Nanobody substitutions against prefoldin subunit alpha

The target is prefoldin subunit alpha: MNEKEDVQKKIMEFQILDNNLKMLQERAEMVNQRLEDMHRTKVAIEDLKTTKPNKALIPLGSGNFVYGGIENCEDIIVSVGSDVVIKKKREKAIEVLDVRIKELESNLNTILRQSSAFVMQLEKIQQELESLQK

The starting nanobody, numbered sequentially along its chain, is: QVQLQESGGGLVQPGGSLRLSCAASGSSFYLSLMGWYRQAPGKQREPVAISDTFGDTVYAEPVKGRFTISRDNAQNKVYLQMNSLKPEDTAVYYCWLFNVLTRAQSWGQGTQVTVSS

The predicted pose of the binder on its target:
């Protein structure tokens, strides 16, 4: 009975830690997607400095588009959250993006540190479980 | 498809030092944990040290203070400096990579470390 209770306790601990690692994976995916979007946006803004596209696709809805031209490459309308946008010069918009990129990288750092700790703990519990089942 | 290649194993006397190196090739190293596992004769493979992209580290208790993991993100390499080696450190050491986004693991072929008089 004590040995069966110990095994059941270890299985529960494993399941909790594994679920925590899965949740960290899901958070990492979300943060990484936003980070990649920010990087692509930054590159696009930088490219506007030297190259103005001849055409842009403007969505009409339901997967339909029309060609349009870019009128102003110097001012960028930047989202600051809560459906609020502000107008920034291109260089200032890049600075806003760099701050947000740094914040997202800090979030990923925390997630990776937590993941390392959970991986180590899961491996220890797995070894203890394999030892008890012998 | 990540491939890992270890080097630096060998025979060393107790109290000696070795430095292991592992180079990763393939895709997607940015959000990965890299590190070292070891398997001694007759024992299960166990984690030794883990390093993340941002330089944080985790060590197994038996190696704390003696082993140091470091990571070169530009070259996609990880190193294990092993000091004050003991006979119980004798094992095959495997380079390991864990992709946080996919939970996929990759393993090297291993390098033998033998600590003997």
């Amino acid at each position: 009975m004590n040995e069966k209770e110990d095994v059941q306790k270890k299985i529960m601990e494993f399941q909790i830690l594994d679920n925590n690692l899965k949740m960290l994976q899901e958070r990492a995916e979300m943060v990484n997607q936003r980070l990649e979007d920010m990087h692509r946006t930054k590159v696009a803004i930088e490219d506007l400095k030297t190259t103005k596209p001849n055409k842009a696709l403007i969505p009409l809805g339901s997967g339909n588009f029309v060609y349009g031209g870019i009128e102003n490459c110097e001012d960028i309308i930047v989202s600051v959250g809560s459906d609020v946008v502000i107008k920034k010069k291109r260089e200032k918009a890049i600075e806003v993006l760099d701050v947000r990129i740094k914040e997202l990288e800090s979030n990923l750092n925390t997630i990776l540190r937590q993941s390392s700790a959970f991986v180590m703990q899961l491996e220890k519990i797995q070894q203890e479980l394999e030892s008890l089942q012998k | 498809q990540v491939q890992l290649q270890e080097s630096g194993g060998g025979l060393v006397q107790p109290g000696g030092s070795l430095r292991l190196s592992c180079a990763a090739s393939g895709s997607s190293f940015y959000l990965s944990l890299m590190g070292w596992y070891r398997q001694a004769p007759g024992k299960q493979r166990e984690p030794v040290a883990i390093s993340d992209t941002f330089g944080d580290t985790v060590y197994a208790e038996p190696v704390k203070g003696r082993f140091t993991i470091s990571r070169d993100n530009a070259q996609n390499k990880v190193y294990l400096q092993m000091n004050s080696l003991k006979p119980e450190d004798t094992a095959v050491y495997y380079c390991w990579l864990f992709n946080v986004l996919t939970r996929a693991q990759s393993w090297g072929q291993g390098t033998q470390v033998t600590v003997s008089s």

All structures and binding outcomes described here are computed predictions, not measurements.

The first mutant has leucine in place of the binder's Ile50 in CDR2 and serine in place of Val100 in CDR3, and it scores far below the starting design, which remains the baseline. Ile50 rests against the target's Val119 and Met120, and Val100 against its Leu112. The mutant cannot be placed reliably on the target. Reshaping one hydrophobic contact and making the other polar may be the cause, but the effects cannot be separated.

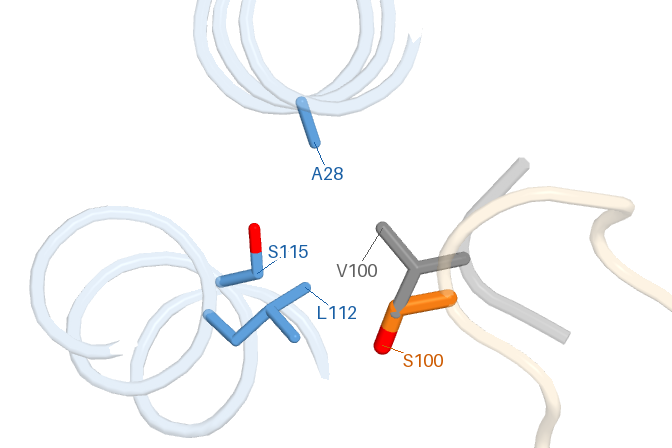
Serine in place of Val100, with the old side chain in gray, the new one in orange and target residues Ala28, Leu112 and Ser115 in blue. The close-ups each come from a single predicted structure, whose polar contacts are dashed; the discussion ignores those that don't recur across predictions.

Glutamate in place of Asp56 in CDR2, together with alanine in place of Arg103 in CDR3, is predicted to impair binding severely. Both original residues form salt bridges, Asp56 with the target's Arg113 and Arg103 with its Asp18. Alanine removes one charge and glutamate holds the other farther from the backbone. Either could be responsible, as the mutant gives no dependable complex to inspect.

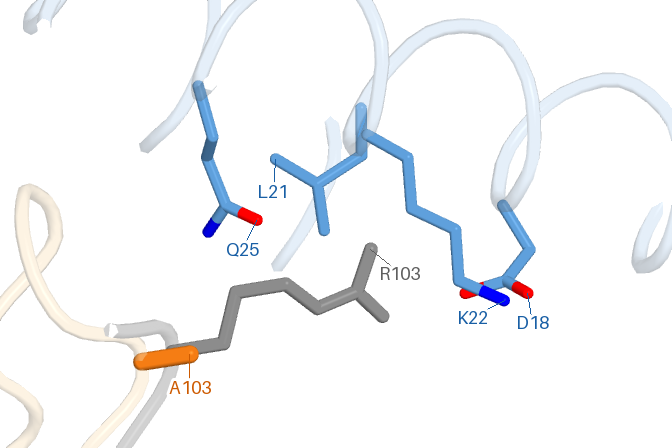
Alanine in place of Arg103, with target residues Asp18, Leu21, Lys22 and Gln25.

With isoleucine in place of Asp52 in CDR2, the mutant comes out far ahead in the prediction and becomes the baseline. The aspartate lies against the target's Leu112 and hydrogen bonds to the backbone of Arg113, whereas isoleucine packs against both residues. A hydrophobic side chain probably suits the leucine and the aliphatic stem of the arginine better than a partly buried charge does. Elsewhere, the binder's Tyr30 leaves target Leu35 and Leu108 to hydrogen bond with Asn32. Binder Arg45 gains a salt bridge to target Glu123, while binder Leu33 loses touch with target Ser115.

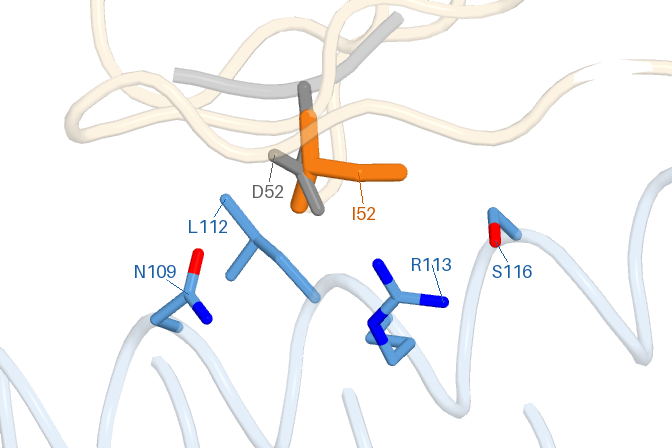
Isoleucine in place of Asp52, with target residues Asn109, Leu112, Arg113 and Ser116.

Glutamate in place of Ala104 in CDR3 scores about level with the baseline and is not kept. Neither side chain makes a lasting contact with the target, which probably explains why the added charge matters so little.

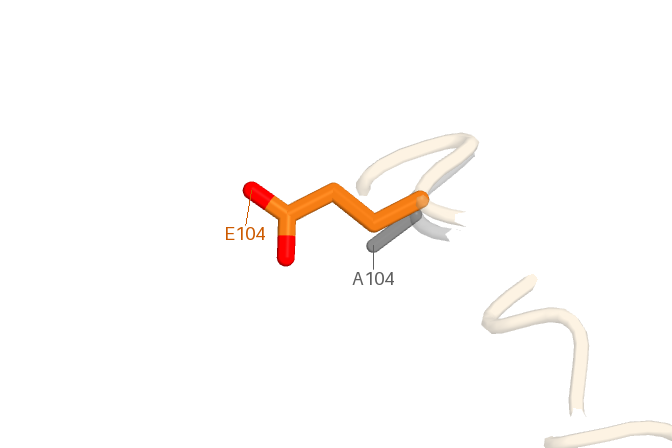
Glutamate in place of Ala104, with no target residue near enough to be drawn.

Arginine in place of Asp56, combined with threonine in place of Arg103, is expected to hurt greatly. In the baseline, Asp56 pairs with the target's Arg113 and hydrogen bonds to its Asn109. Arg103 pairs with target Asp18, though it also lies near the like charge of Lys22. No reliable binding arrangement emerges for the mutant. Neither new residue can keep the old salt bridge, and an arginine at 56 would probably repel Arg113, so any relief near Lys22 appears to be outweighed.

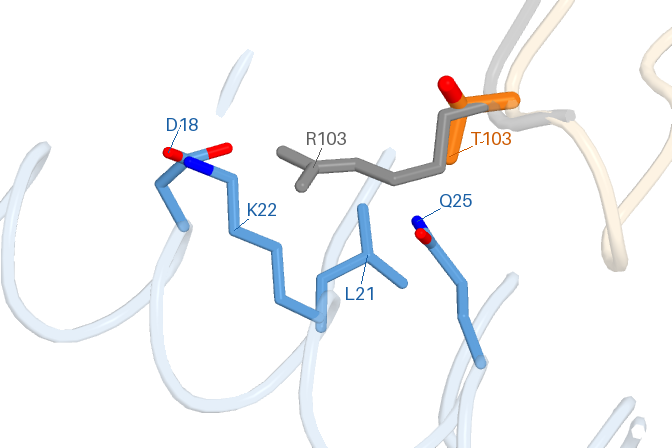
Threonine in place of Arg103, with target residues Asp18, Leu21, Lys22 and Gln25.

Serine in place of Ile52 scores far below the baseline, so isoleucine stays. Serine still touches the target's Leu112 but no longer packs against Arg113. Binder Tyr30 also loses its hydrogen bond to target Asn32, and gains such as a hydrogen bond from framework Tyr37 to target Glu123 apparently do not compensate. Taken with the aspartate result, this suggests that position 52 needs hydrophobic bulk and that removing the charge is not enough.

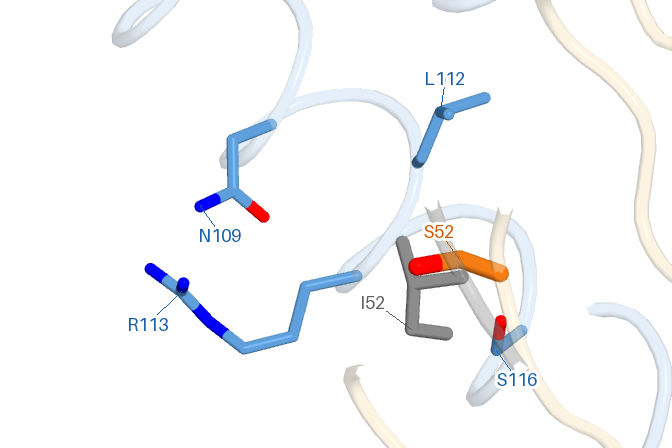
Serine in place of Ile52, with target residues Asn109, Leu112, Arg113 and Ser116.

A mutant with tyrosine in place of Leu31 in CDR1 and isoleucine in place of Leu101 in CDR3 comes out roughly even in the prediction, and neither substitution is kept. Tyrosine retains the contact with target Asn32 and trades Leu108 for Leu112. Isoleucine preserves the backbone hydrogen bond to target Gln25 and the packing against Ala28 and Glu29. It also reaches Asn32, while binder Tyr30 stops packing there. Contacts seem to be redistributed with little net effect.

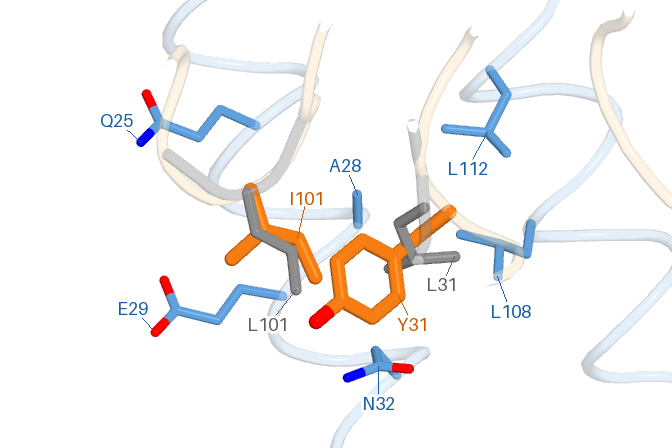
Tyrosine in place of Leu31 and isoleucine in place of Leu101, with target residues Gln25, Ala28, Glu29, Asn32, Leu108 and Leu112.

Leucine in place of Phe54 in CDR2 is predicted to leave binding about unchanged, and the baseline stands. The phenylalanine ring spans the target's Glu105, Leu108 and Asn109, whereas leucine reaches only Glu105. The ring's wider coverage therefore seems to add little in this design.

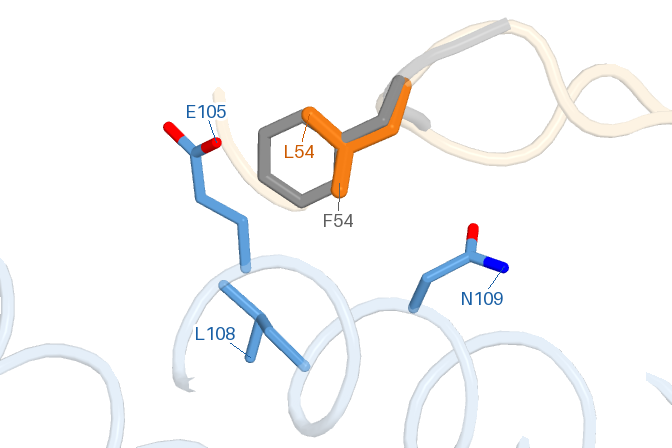
Leucine in place of Phe54, with target residues Glu105, Leu108 and Asn109.

Glycine in place of Thr53 in CDR2, together with tyrosine in place of Phe98 in CDR3, is predicted to improve binding, and both join Ile52 in the baseline. The threonine sits against target Leu112, while glycine only grazes Asn109. The phenylalanine contacts target Leu21 and Val119, and tyrosine keeps just Val119. The added contacts come from other binder residues: Leu31 and Phe54 now reach target Leu112, and Leu33 returns to target Ser115. Glycine may let its neighbours settle around Leu112, but neither substitution is tested alone, so the credit belongs to the pair.

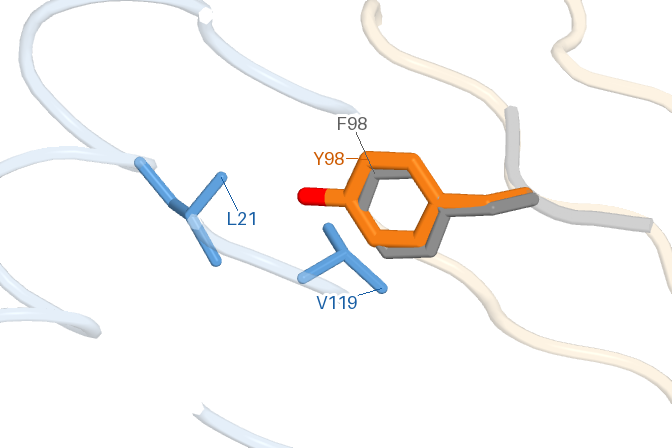
Tyrosine in place of Phe98, with target residues Leu21 and Val119.

With lysine in place of Tyr98, the mutant falls far behind the new baseline in the prediction. Tyrosine lies against the target's Val119, and the lysine mutant finds no well-defined position on the target. A flexible, charged side chain is probably a poor replacement for an aromatic ring beside the hydrophobic Val119 and Leu21.

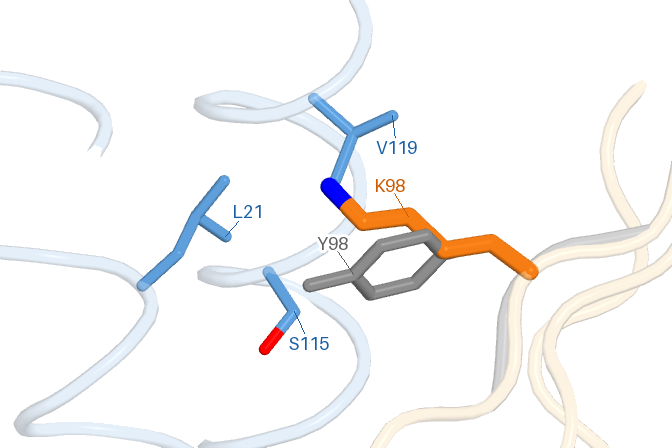
Lysine in place of Tyr98, laid onto the baseline's pose, with target residues Leu21, Ser115 and Val119.

Asparagine in place of Tyr98 and glycine in place of Thr102, both in CDR3, are together expected to hurt and are not kept. Asparagine still touches target Val119, while glycine gives up threonine's faint contact with Gln25. Binder Val100 picks up Gln25, but Leu31 and Leu33 both come away from target Leu112, and Leu33 from Ser115 as well. Losing the ring or loosening the loop may disturb the packing of CDR1.

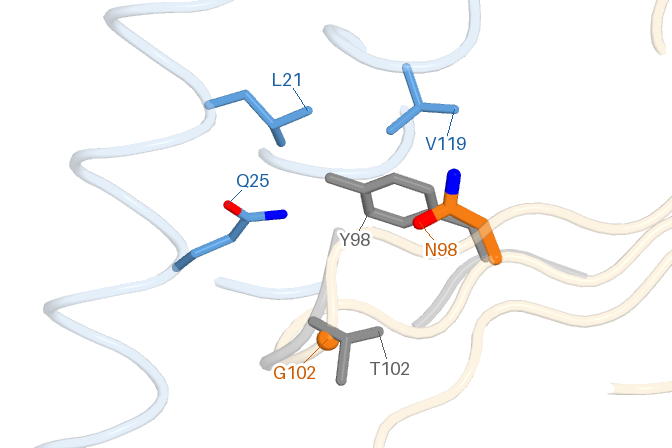
Asparagine in place of Tyr98 and glycine in place of Thr102, with target residues Leu21, Gln25 and Val119.

Valine in place of Leu33 in CDR1, paired with isoleucine in place of Val58 in CDR2, scores about the same as the baseline, which is retained. The shorter valine keeps target Leu112 and Ser116 but loses Ser115. The longer isoleucine turns a glancing contact with target Arg113 into packing, while binder Ile50 parts from target Met120. These small gains and losses may cancel.

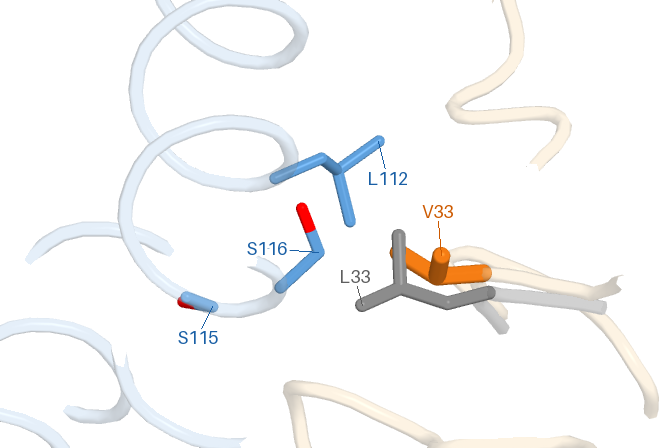
Valine in place of Leu33, with target residues Leu112, Ser115 and Ser116.

Putting phenylalanine in place of Leu31 and valine in place of Tyr98 is predicted to impair binding sharply. In the baseline, Leu31 fits among the target's Asn32, Leu108 and Leu112, and Tyr98 meets its Val119. The mutant's placement is too uncertain to show new contacts. The earlier tolerance of tyrosine at 31 points toward the lost ring at 98, although crowding by phenylalanine cannot be excluded.

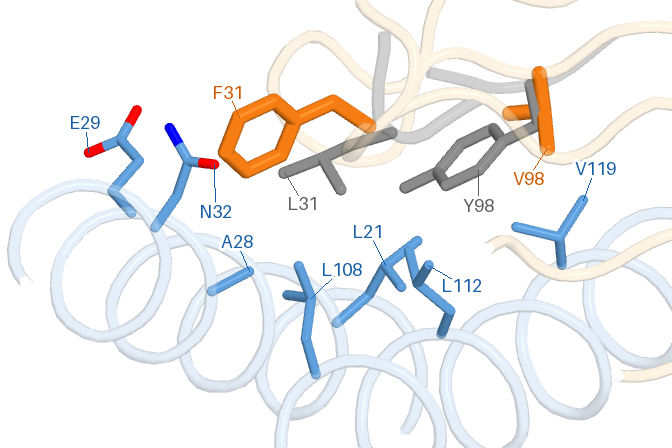
Phenylalanine in place of Leu31 and valine in place of Tyr98, with target residues including Leu21, Asn32, Leu108, Leu112 and Val119.

A mutant carrying valine in place of Ile50 and aspartate in place of Ile52 scores far below the baseline. Ile50 contacts target Met120, and Ile52 lies against target Leu112 and Arg113, but the mutant yields no trustworthy complex. Reversing the favorable substitution at 52 probably contributes. However, the starting design has a defined interface with aspartate there, so the shorter side chain at 50 or the changes at 53 and 98 may also matter.

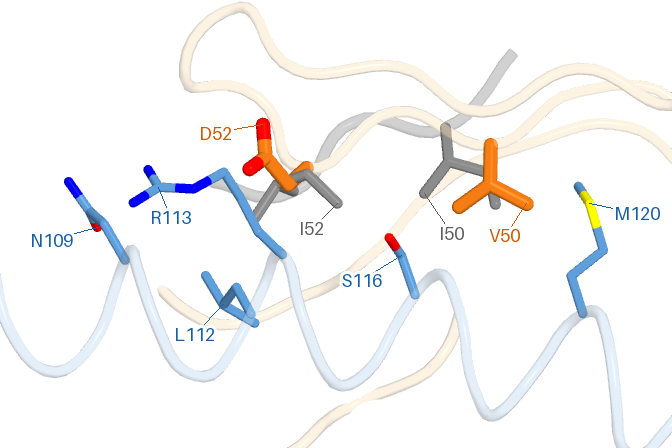
Valine in place of Ile50 and aspartate in place of Ile52, with target residues Asn109, Leu112, Arg113, Ser116 and Met120.

Leucine in place of Ile52 is expected neither to help nor to hurt appreciably, and isoleucine is kept. Both pack against the target's Leu112 and Arg113, although binder Asp56 loses its packing against target Asn109 in the mutant. Hydrophobicity and size appear to count for more at 52 than where the side chain branches.

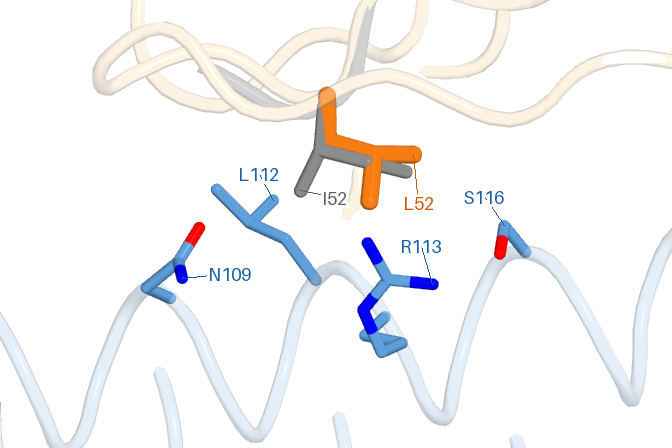
Leucine in place of Ile52, with target residues Asn109, Leu112, Arg113 and Ser116.

The best design overall carries isoleucine in place of Asp52, glycine in place of Thr53 and tyrosine in place of Phe98. It scores far above the starting nanobody, and its interface is predicted with confidence.

Its sequence is: QVQLQESGGGLVQPGGSLRLSCAASGSSFYLSLMGWYRQAPGKQREPVAISIGFGDTVYAEPVKGRFTISRDNAQNKVYLQMNSLKPEDTAVYYCWLYNVLTRAQSWGQGTQVTVSS

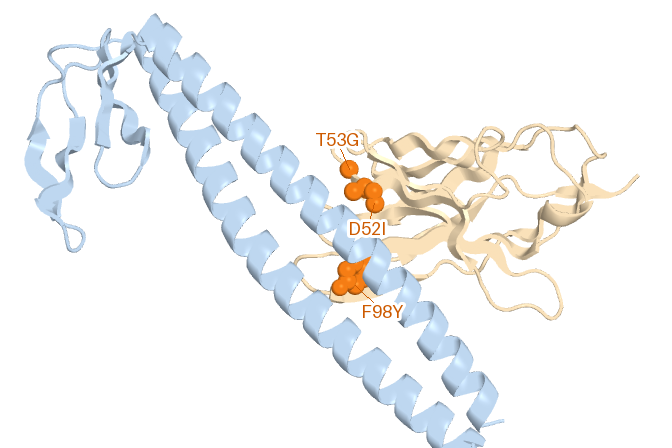
The whole final complex, with the target in pale blue, the binder in pale orange and the side chains that differ from the start as orange spheres.

The predictions favor a binder that covers the target's helical surface around Leu112 with hydrophobic side chains, here Leu31, Leu33, Ile52, Phe54 and Val100. The clearest preference is at binder position 52, where isoleucine or leucine does far better than aspartate or serine. Farther along the helix, the target's Val119 is met by binder Trp96 and Tyr98, and its Met120 by Pro47 and Ile50. An aromatic ring appears to suit position 98, and tyrosine there is favored in combination with glycine at 53.

Around this patch, the predictions favor keeping complementary charges, with binder Asp56 facing target Arg113 and binder Arg103 facing target Asp18, although these two positions are only ever changed together. Framework Arg45 adds a modelled salt bridge to target Glu123 whose importance is untested. Binder positions 31, 33, 54, 58 and 101 accept certain other hydrophobic or aromatic residues without gain, and 104 accepts glutamate. The predictions argue against small polar or acidic residues at 52, lysine at 98, altering Asp56 and Arg103 together, and combining leucine at 50 with serine at 100.